# An antibody Fv against ribosome-binding factor A

The surface this antibody covers on bacterial ribosome-binding factor A runs from the end of a helix, through a loop, into a short helical stretch rich in nonpolar side chains. Neighbouring helices and loops form its rim.

The target sequence is: MSRDFSRTVRVADQIQRELALLIQNEIMDPRVGMVTLTGVEVTRDYAYAKVFYTTLGGDENIQLVEEGLKHAAGFLRSQLAGKIRLRVVPQLQFVYDESVERGMKLSRLIDEAVGKA

The starting Fv is: VH: EVQLQESGPSLVKPSQTLSLTCSVTGDSITNIAFSWIRKFPGNKLEYMGYIESNGGTYYHPSLKSRISITRDTSKNQHYLQLSSVTTEDTATYYCANAKFNYWGEGTLVTVSA VL: DIVLTQSPATLSVTPGDSVSLSCRASQSIRIFLHWYQQKSHESPRLLIKYASTLASGIPSRFSGSGSGTDFTLSINSVETEDFGMYFCQQIDSLPLTFGGGTKLEIK

Predicted starting complex, target first:
């Protein structure tokens, strides 16, 4: 693994931890309060961070949460700037984590196929 | 574990200003949003307002002319001031965090002549 | 302001009974409703968040359901420590508002 790849992973982990704390402690918007972060990916130039999330109640609340995160994105980025040591704080792109939902669908389909009760 | 504790006078005279403190202990917490809530005799709860991590506030419209919520992050304290109190302000006062999963023990404030 | 109406005002039960408490909102609050328990001389304790999600450390005999205007808190097999006041709170719109409470008492 290159040193740049390893640093990018460490920065992504730090961003995830700091954003989770911000969402838990510093946001009053109830739409954002439904969010659980599942991962962060940062570009090599640190210009962008994809922030993966799931919601309480699954996919039926995605639109509400997307609106809340869009509304809060500037605040979250601004607060993150005070907590990480990067020259330029990444722009945050919130992405619903479909892998959790897909895993749950597959598990249900397998249970139905094998006749579990 | 986060703990919240309200403190202040238990008796206040009408027309005076009620001043309460919410102290936070059990964790090194900076930039936390907090709410003030009160419970009247008869078990009626009223949301009074909040202060966010950036110092921004919201106040219930019925209280907006009389209420002030402030903080001192270096002391891990939040403050409630309610001016021009009447006997209708007699209540148990609580502070709570942004998610309402931590509440202080509450402090009873009686307003009487 | 959004008015939350809780019913019944008082519910008398024997330990082991299963019960349901109602909270109705004056307009849709989607899923933005919390439930609290408050025992004598204690502060409120968050039980259910966002209508149906069990808060951390809360026994699984508690559950919540509903959306829009009609919400239910259910307690499966009431235990002696469950007696006290129960409040709903809407967090959809400012000012945040609470219901008037339901008292759960021993028969």
């Amino acid at each position: 693994m290159s040193r740049d790849f390893s640093r990018t992973v460490r920065v992504a982990d730090q961003i995830q931890r700091e954003l989770a704390l911000l969402i838990q402690n510093e946001i009053m918007d109830p739409r954002v309060g439904m969010v659980t972060l599942t991962g962060v990916e940062v570009t090599r130039d640190y210009a962008y961070a994809k922030v993966f999330y799931t919601t309480l109640g699954g996919d039926e609340n995605i639109q509400l949460v997307e609106e809340g995160l869009k509304h809060a994105a500037g605040f979250l980025r601004s607060q993150l700037a005070g907590k990480i040591r990067l020259r330029v704080v990444p722009q945050l792109q919130f992405v619903y984590d479909e892998s959790v939902e897909r895993g749950m669908k597959l598990s249900r389909l397998i249970d139905e196929a094998v006749g579990k009760a | 574990e986060v703990q919240l504790q309200e403190s202040g006078p238990s008796l206040v005279k009408p027309s005076q200003t009620l001043s309460l403190t919410c102290s936070v202990t059990g964790d090194s917490i900076t930039n936390i949003a907090f709410s003030w809530i009160r419970k009247f005799p008869g078990n009626k709860l009223e949301y009074m307002g909040y202060i966010e991590s950036n110092g921004g506030t919201y106040y219930h419209p019925s209280l907006k002319s009389r209420i002030s919520i402030t903080r001192d992050t270096s002391k891990n304290q939040h403050y409630l001031q309610l001016s021009s109190v009447t006997t209708e302000d007699t209540a148990t006062y609580y502070c709570a965090n942004a998610k309402f999963n931590y509440w202080g023990e509450g402090t009873l404030v009686t307003v009487s002549a | 302001d959004i008015v939350l109406t809780q019913s019944p005002a008082t519910l008398s039960v024997t330990p082991g009974d299963s019960v349901s408490l109602s909270c109705r909102a004056s307009q849709s609050i989607r899923i933005f409703l919390h439930w609290y328990q408050q025992k004598s001389h204690e502060s409120p304790r968050l039980l259910i968040k966002y209508a149906s999600t069990l808060a951390s450390g809360i026994p699984s005999r508690f559950s919540g359901s509903g959306s829009g205007t009609d919400f239910t808190l259910s307690i499966n097999s009431v235990e002696t420590e469950d007696f006290g006041m129960y409040f709903c709170q809407q967090i959809d719109s400012l000012p945040l508002t609470f219901g008037g409470g339901t008292k759960l008492e021993i028969k």

HC and LC denote the antibody's heavy and light chains, and numbering is sequential along each chain, not by an antibody scheme. Every structure and outcome here comes from computation, and none from an assay.

At the start, HC A33 makes a backbone-to-backbone hydrogen bond with target N25, HC S53 bonds to target E26, and HC K99 bonds to the backbone of target I23. HC Y50 lies against target M28, while LC F32, Y50 and I91 gather around target P30. Each mutant is built on, and compared with, the best design so far, called the baseline.

## The loops around target E26 to M34

With HC T30Y, HC I32V and LC F32W together, predicted binding gets worse. HC T30 and I32 only graze target E26 and N25, respectively, whereas LC F32 rests against target P30, R31 and M34. The mutant cannot be placed reliably on the target, so its new contacts are unknown. Tryptophan may be too bulky for the phenylalanine's place, but any of the substitutions could be responsible.

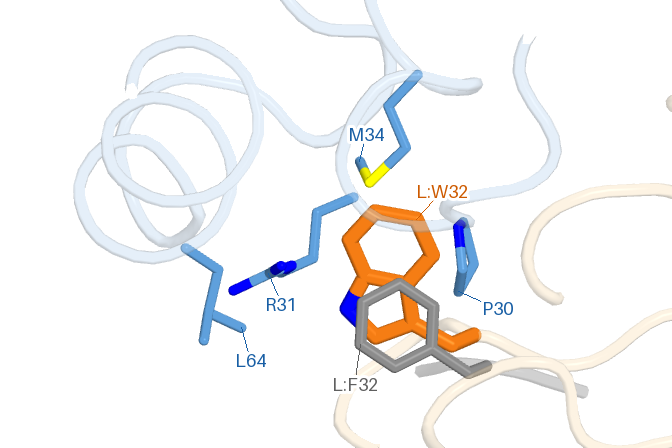
LC F32W beside target P30, R31, M34 and L64, with the old side chain gray, the new one orange and target residues blue. Each close-up shows one of several predicted models, with close polar atoms joined by dashes; the discussion ignores those that don't recur across predictions.

Checked in silico, HC N31L, S35F and S53N look like a downgrade. In the baseline, N31 brushes target N25, E26 and K83, S35 brushes target M28, and S53 hydrogen-bonds to target E26. No dependable pose emerges for the mutant. Leucine puts a hydrocarbon among polar groups, phenylalanine adds bulk, and asparagine shifts the hydrogen-bond donor, all plausible costs that this mutant cannot separate.

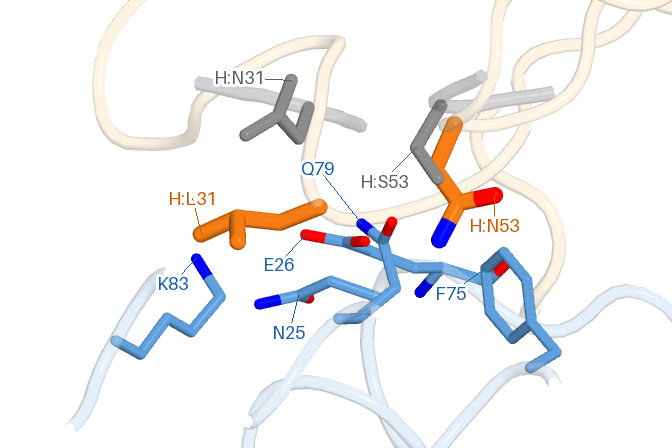
HC N31L and S53N laid onto the earlier pose, with target N25, E26, F75, Q79 and K83.

After HC Y50R and LC I91S, the binder is expected to lose affinity. The original side chains lie against target M28 and P30, respectively, and the mutant's placement is uncertain. A charged arginine and a small polar serine both seem poor partners for these nonpolar residues.

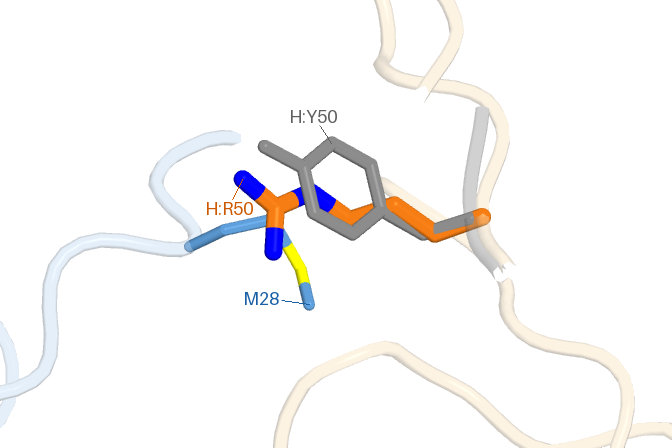
HC Y50R laid onto the earlier pose, with target M28.

## LC CDR2 and target L56

Swapped into the baseline, LC Y50M and T53S impair predicted binding. LC Y50 hydrogen-bonds to the backbone of target P30 and spreads its ring across target P30, G33, M34 and L56, while T53 just reaches target L56. The mutant has no trustworthy pose. Methionine is hydrophobic, but offers neither a flat ring nor a hydroxyl.

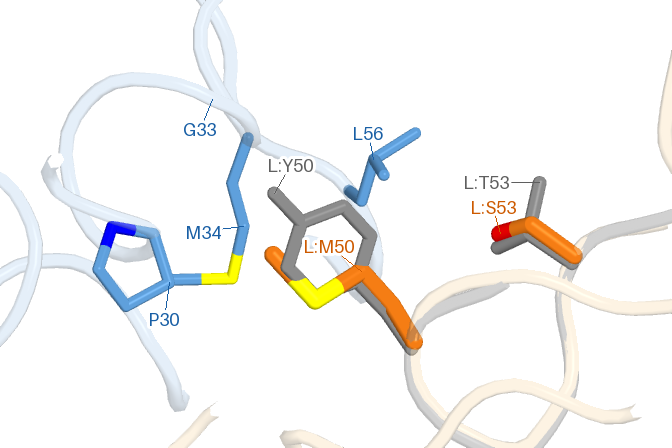
LC Y50M and T53S laid onto the earlier pose, with target P30, G33, M34 and L56.

On its own, LC T53S is predicted to enhance affinity. Where threonine grazes target L56, serine settles against it, perhaps because losing a methyl group allows a closer approach. This also points to Y50M as the liability in the previous mutant. LC T53S joins the baseline.

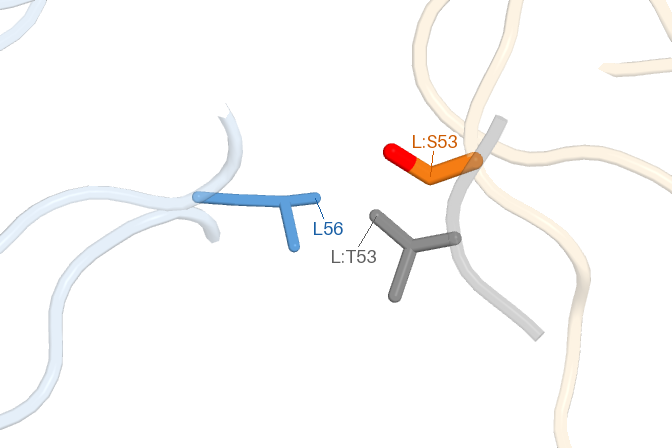
LC T53S next to target L56.

## The HC rim

Within the binder, HC N31D and A98G sharply decrease computed affinity. N31 lightly touches target N25, E26 and K83, and A98 does the same with target N25, I27 and M28. The mutant's position is unresolved. Aspartate could pair with the target lysine but be repelled by the glutamate, and glycine could loosen CDR3. Neither effect is isolated.

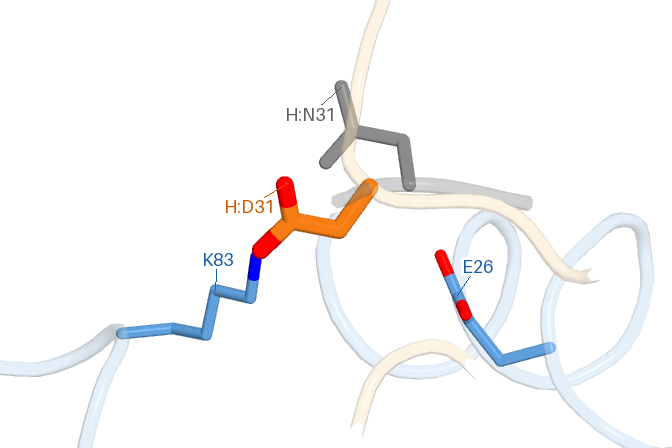
HC N31D with target E26 and K83.

When it comes to HC N54D, predicted binding gets much worse. The asparagine makes only glancing contact with target F75 and Q79, and the aspartate mutant yields no reliable complex. The side chains are nearly the same shape, so charge is a suspect, but such faint contacts do not explain so large a loss.

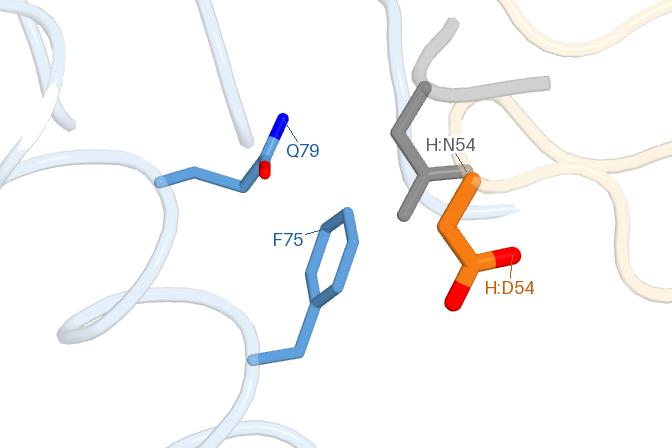
HC N54D with target F75 and Q79.

## The nonpolar centre

In silico, HC Y50T with LC S53L looks like a major downgrade. HC Y50 covers target M28 and LC S53 sits against target L56, and the mutant cannot be positioned with confidence. Threonine may be too short to reach the methionine, and leucine may crowd a spot that suits serine.

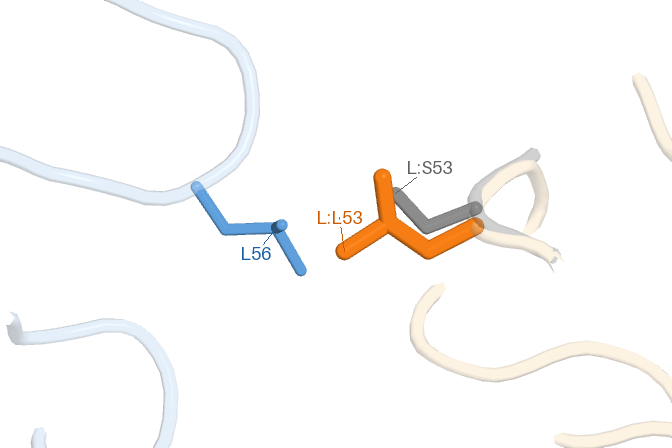
LC S53L laid onto the earlier pose, with target L56.

After HC I32V and LC F32P, the model shows a large loss in affinity. HC I32 skims target N25 and E26, while LC F32 in this baseline contacts target P30, R31, M34 and L64. No credible pose remains. Proline removes the ring and constrains the backbone, making it the likelier cause. However, both LC F32 mutants also carry HC I32V, so the blame stays uncertain.

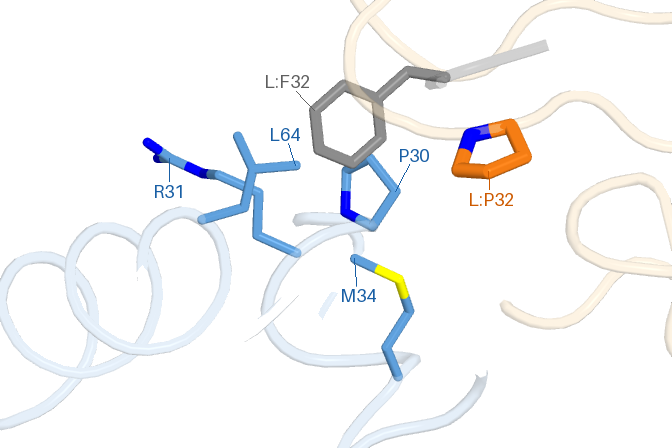
LC F32P with target P30, R31, M34 and L64.

Swapped into the baseline, LC I91H severely impairs predicted binding. Isoleucine meets the ring of target P30, and with histidine the complex is no longer well defined. This substitution comes alone, so it offers firmer evidence that the position prefers an aliphatic side chain to a polar ring.

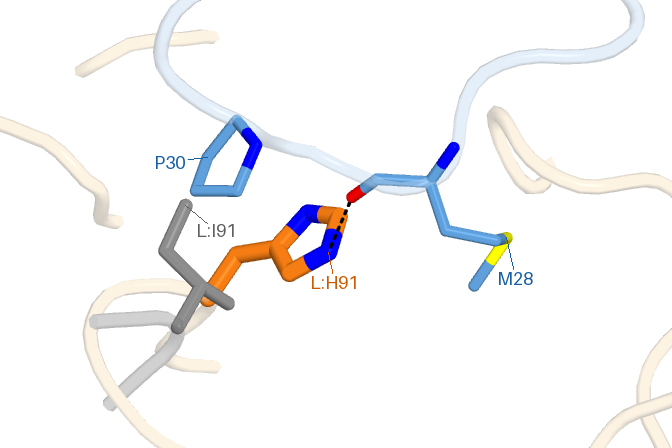
LC I91H with target M28 and P30.

For the modelled complex, LC Y50D is a strongly affinity-reducing change. The tyrosine bonds to the backbone of target P30 and covers the surrounding nonpolar patch, whereas the mutant has no settled placement. Aspartate is short and charged, and normally cannot donate a hydrogen bond to a backbone carbonyl, so it probably fills neither role.

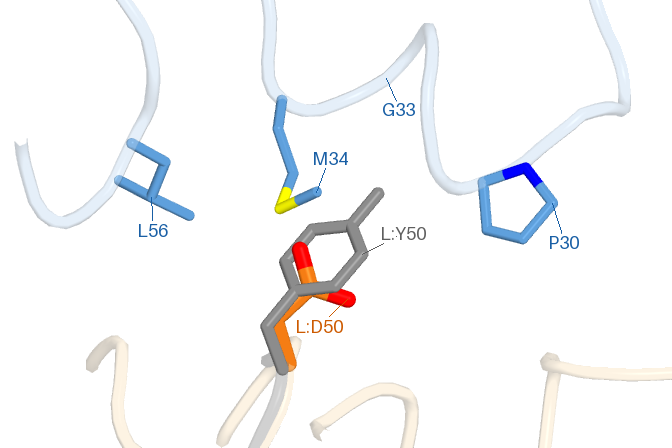
LC Y50D laid onto the earlier pose, with target P30, G33, M34 and L56.

## The target backbone from I23 to M28

Within the binder, HC I32Q and K99R greatly increase predicted affinity. Glutamine rests against target N25, which isoleucine only skims. K99 in this baseline simply leans on target Q24, but arginine hydrogen-bonds to the backbone of target I23, Q24 and I27 and touches target G33. Elsewhere, HC E52 gains a bond to the backbone of target M28, and HC F100 comes to lie against that methionine.

Arginine's guanidinium group can donate hydrogen bonds in several directions, which suits the exposed carbonyls at the end of a helix. That is an attractive explanation, although glutamine may share the credit. Both substitutions enter the baseline.

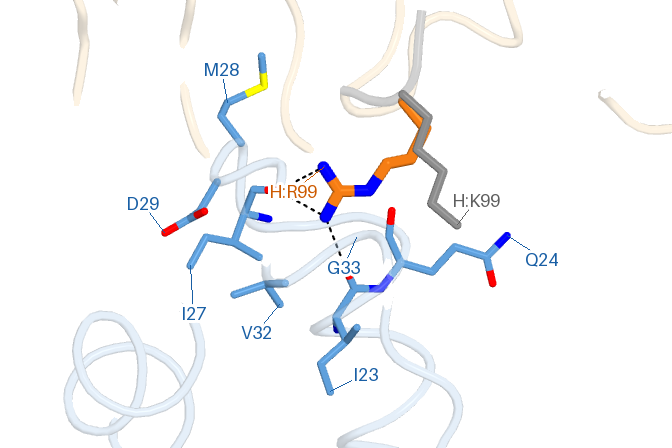
HC K99R with target I23, Q24, I27, M28, D29, V32 and G33.

With HC E52L, LC I91L and LC L96N, predicted binding gets better. HC L52 gives up the glutamate's backbone bond and close contact with target M28, and only brushes target E26 and M28. LC L91 keeps the contact with target P30, and LC position 96 has no steady contact before or after. These contacts do not explain the gain, though removing a negative charge near target E26 might help. All three substitutions are carried forward.

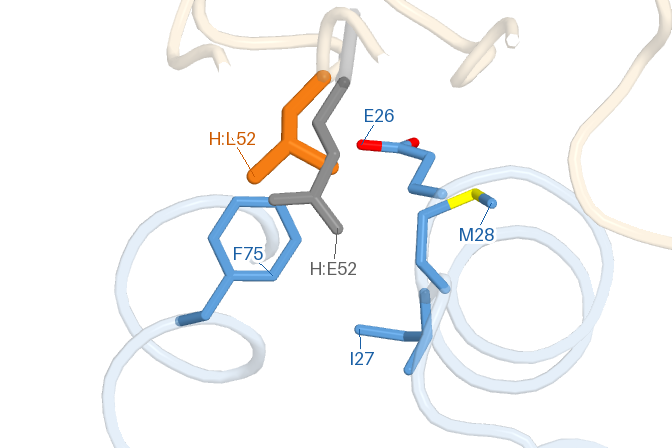
HC E52L with target E26, I27, M28 and F75.

## The LC patch and the interface edges

Checked in silico, LC Y50G looks like a steep downgrade. Glycine has no side chain to supply the tyrosine's hydrogen bond or its cover over target P30, G33, M34 and L56, and the mutant finds no convincing pose. The new HC contacts apparently cannot compensate.

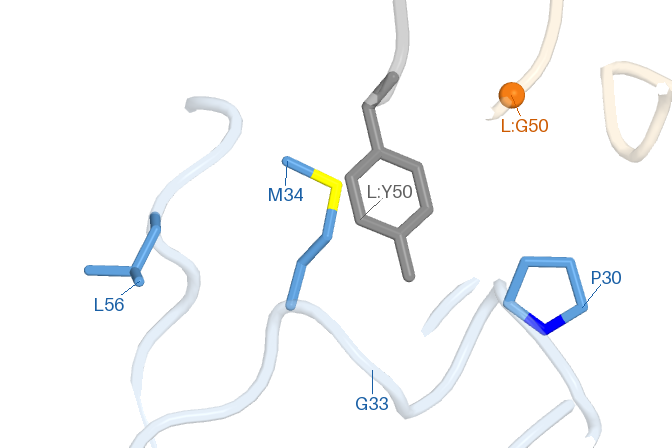
LC Y50G with target P30, G33, M34 and L56.

After HC N54D and N101Q, predicted affinity is about level with the baseline. Position 54 lies against target F75 with either side chain, and position 101 makes no lasting contact. HC R99 loses its bond to the backbone of target I23. The earlier heavy cost of N54D does not recur, so its effect seems to depend on context, whether the newer baseline or the accompanying N101Q. Neither substitution is kept.

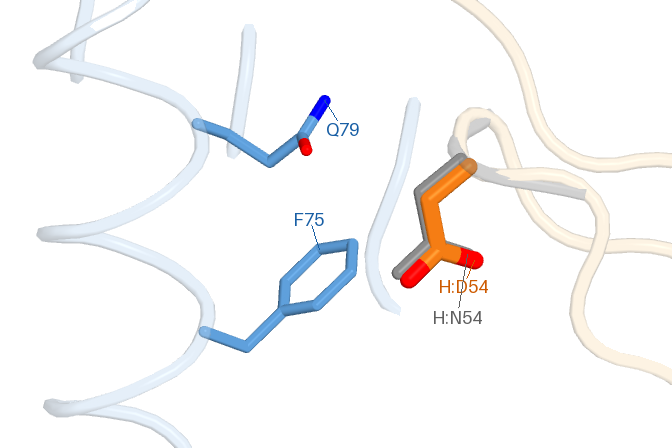
HC N54D with target F75 and Q79.

Swapped into the baseline together, HC N54D, HC N101Q and LC I31L barely alter predicted binding. LC L31 meets target M34 as isoleucine does, HC D54 stays against target F75, and HC Q101 has no steady partner. HC R99 gains a bond to the backbone of target Q24, without a clear overall benefit. The patch seems to accept either aliphatic isomer, and the baseline stands.

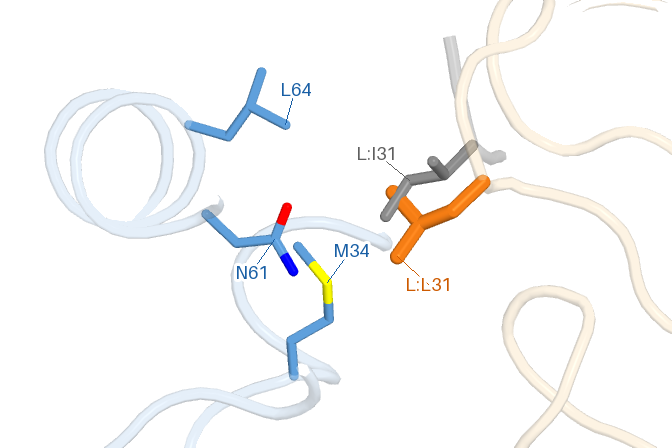
LC I31L with target M34, N61 and L64.

For the modelled complex, LC L54S is essentially affinity-neutral. Neither leucine nor serine makes steady contact with the target, which probably explains why the change in polarity matters little. It is not retained.

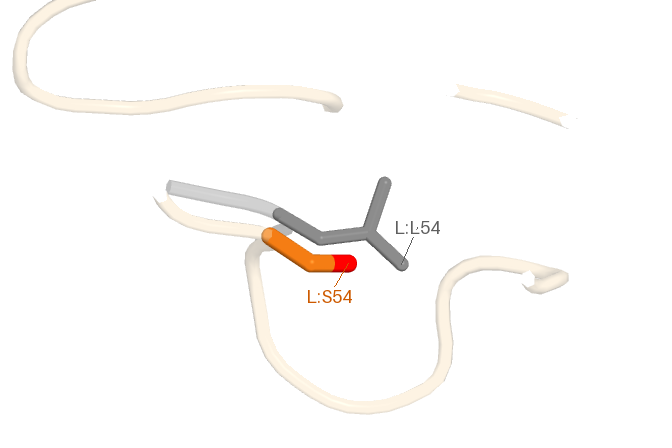
LC L54S, with no target residue close enough to be drawn.

Within the binder, HC L52W and LC Y50H greatly decrease expected affinity. HC L52 is in light contact with target E26 and M28, and LC Y50 holds its hydrogen bond and broad contact around target P30. The mutant cannot be placed dependably. Histidine is aromatic but shorter and more polar than tyrosine, and tryptophan may crowd the HC side, so either could contribute.

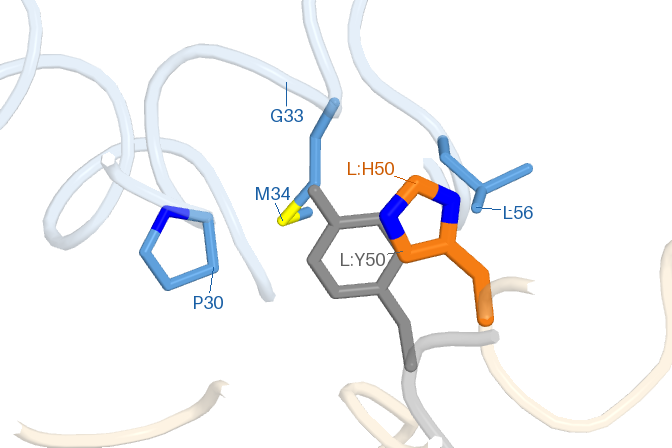
LC Y50H with target P30, G33, M34 and L56.

## The whole interface

The best design carries HC I32Q, E52L and K99R with LC T53S, I91L and L96N. It is predicted to bind far better than the start, with a confidently modelled interface.

Its sequence is: VH: EVQLQESGPSLVKPSQTLSLTCSVTGDSITNQAFSWIRKFPGNKLEYMGYILSNGGTYYHPSLKSRISITRDTSKNQHYLQLSSVTTEDTATYYCANARFNYWGEGTLVTVSA VL: DIVLTQSPATLSVTPGDSVSLSCRASQSIRIFLHWYQQKSHESPRLLIKYASSLASGIPSRFSGSGSGTDFTLSINSVETEDFGMYFCQQLDSLPNTFGGGTKLEIK

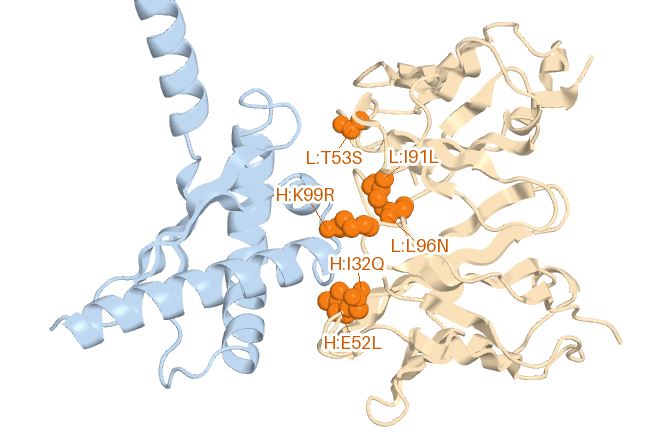
The final complex, with the target pale blue, the binder pale orange and side chains that differ from the start shown as orange spheres.

The predictions favor a binder that covers the target's nonpolar centre with rings and aliphatic side chains. The clearest preference is for tyrosine at LC 50, bonding to the backbone of target P30 and covering target G33, M34 and L56. Methionine, aspartate and glycine fare worse there, as does the mutant containing histidine. Nearby, the favored residues are leucine or isoleucine at LC 91 and LC 31, and a small serine at LC 53. LC F32 against target P30 and HC Y50 against target M28 are worth keeping, though they are only ever replaced in combination with other changes.

On the polar side, the predictions favor arginine at HC 99 reaching the target backbone at I23 and I27, together with glutamine at HC 32 against target N25. The best design also bonds HC A33 to the backbone of target N25, HC S53 to target E26 and Q79, and HC N31 to target K83. The changes to avoid are those that strip rings from the centre or put polar groups at LC 91, while aspartate at HC 54 is a context-dependent risk with no predicted reward.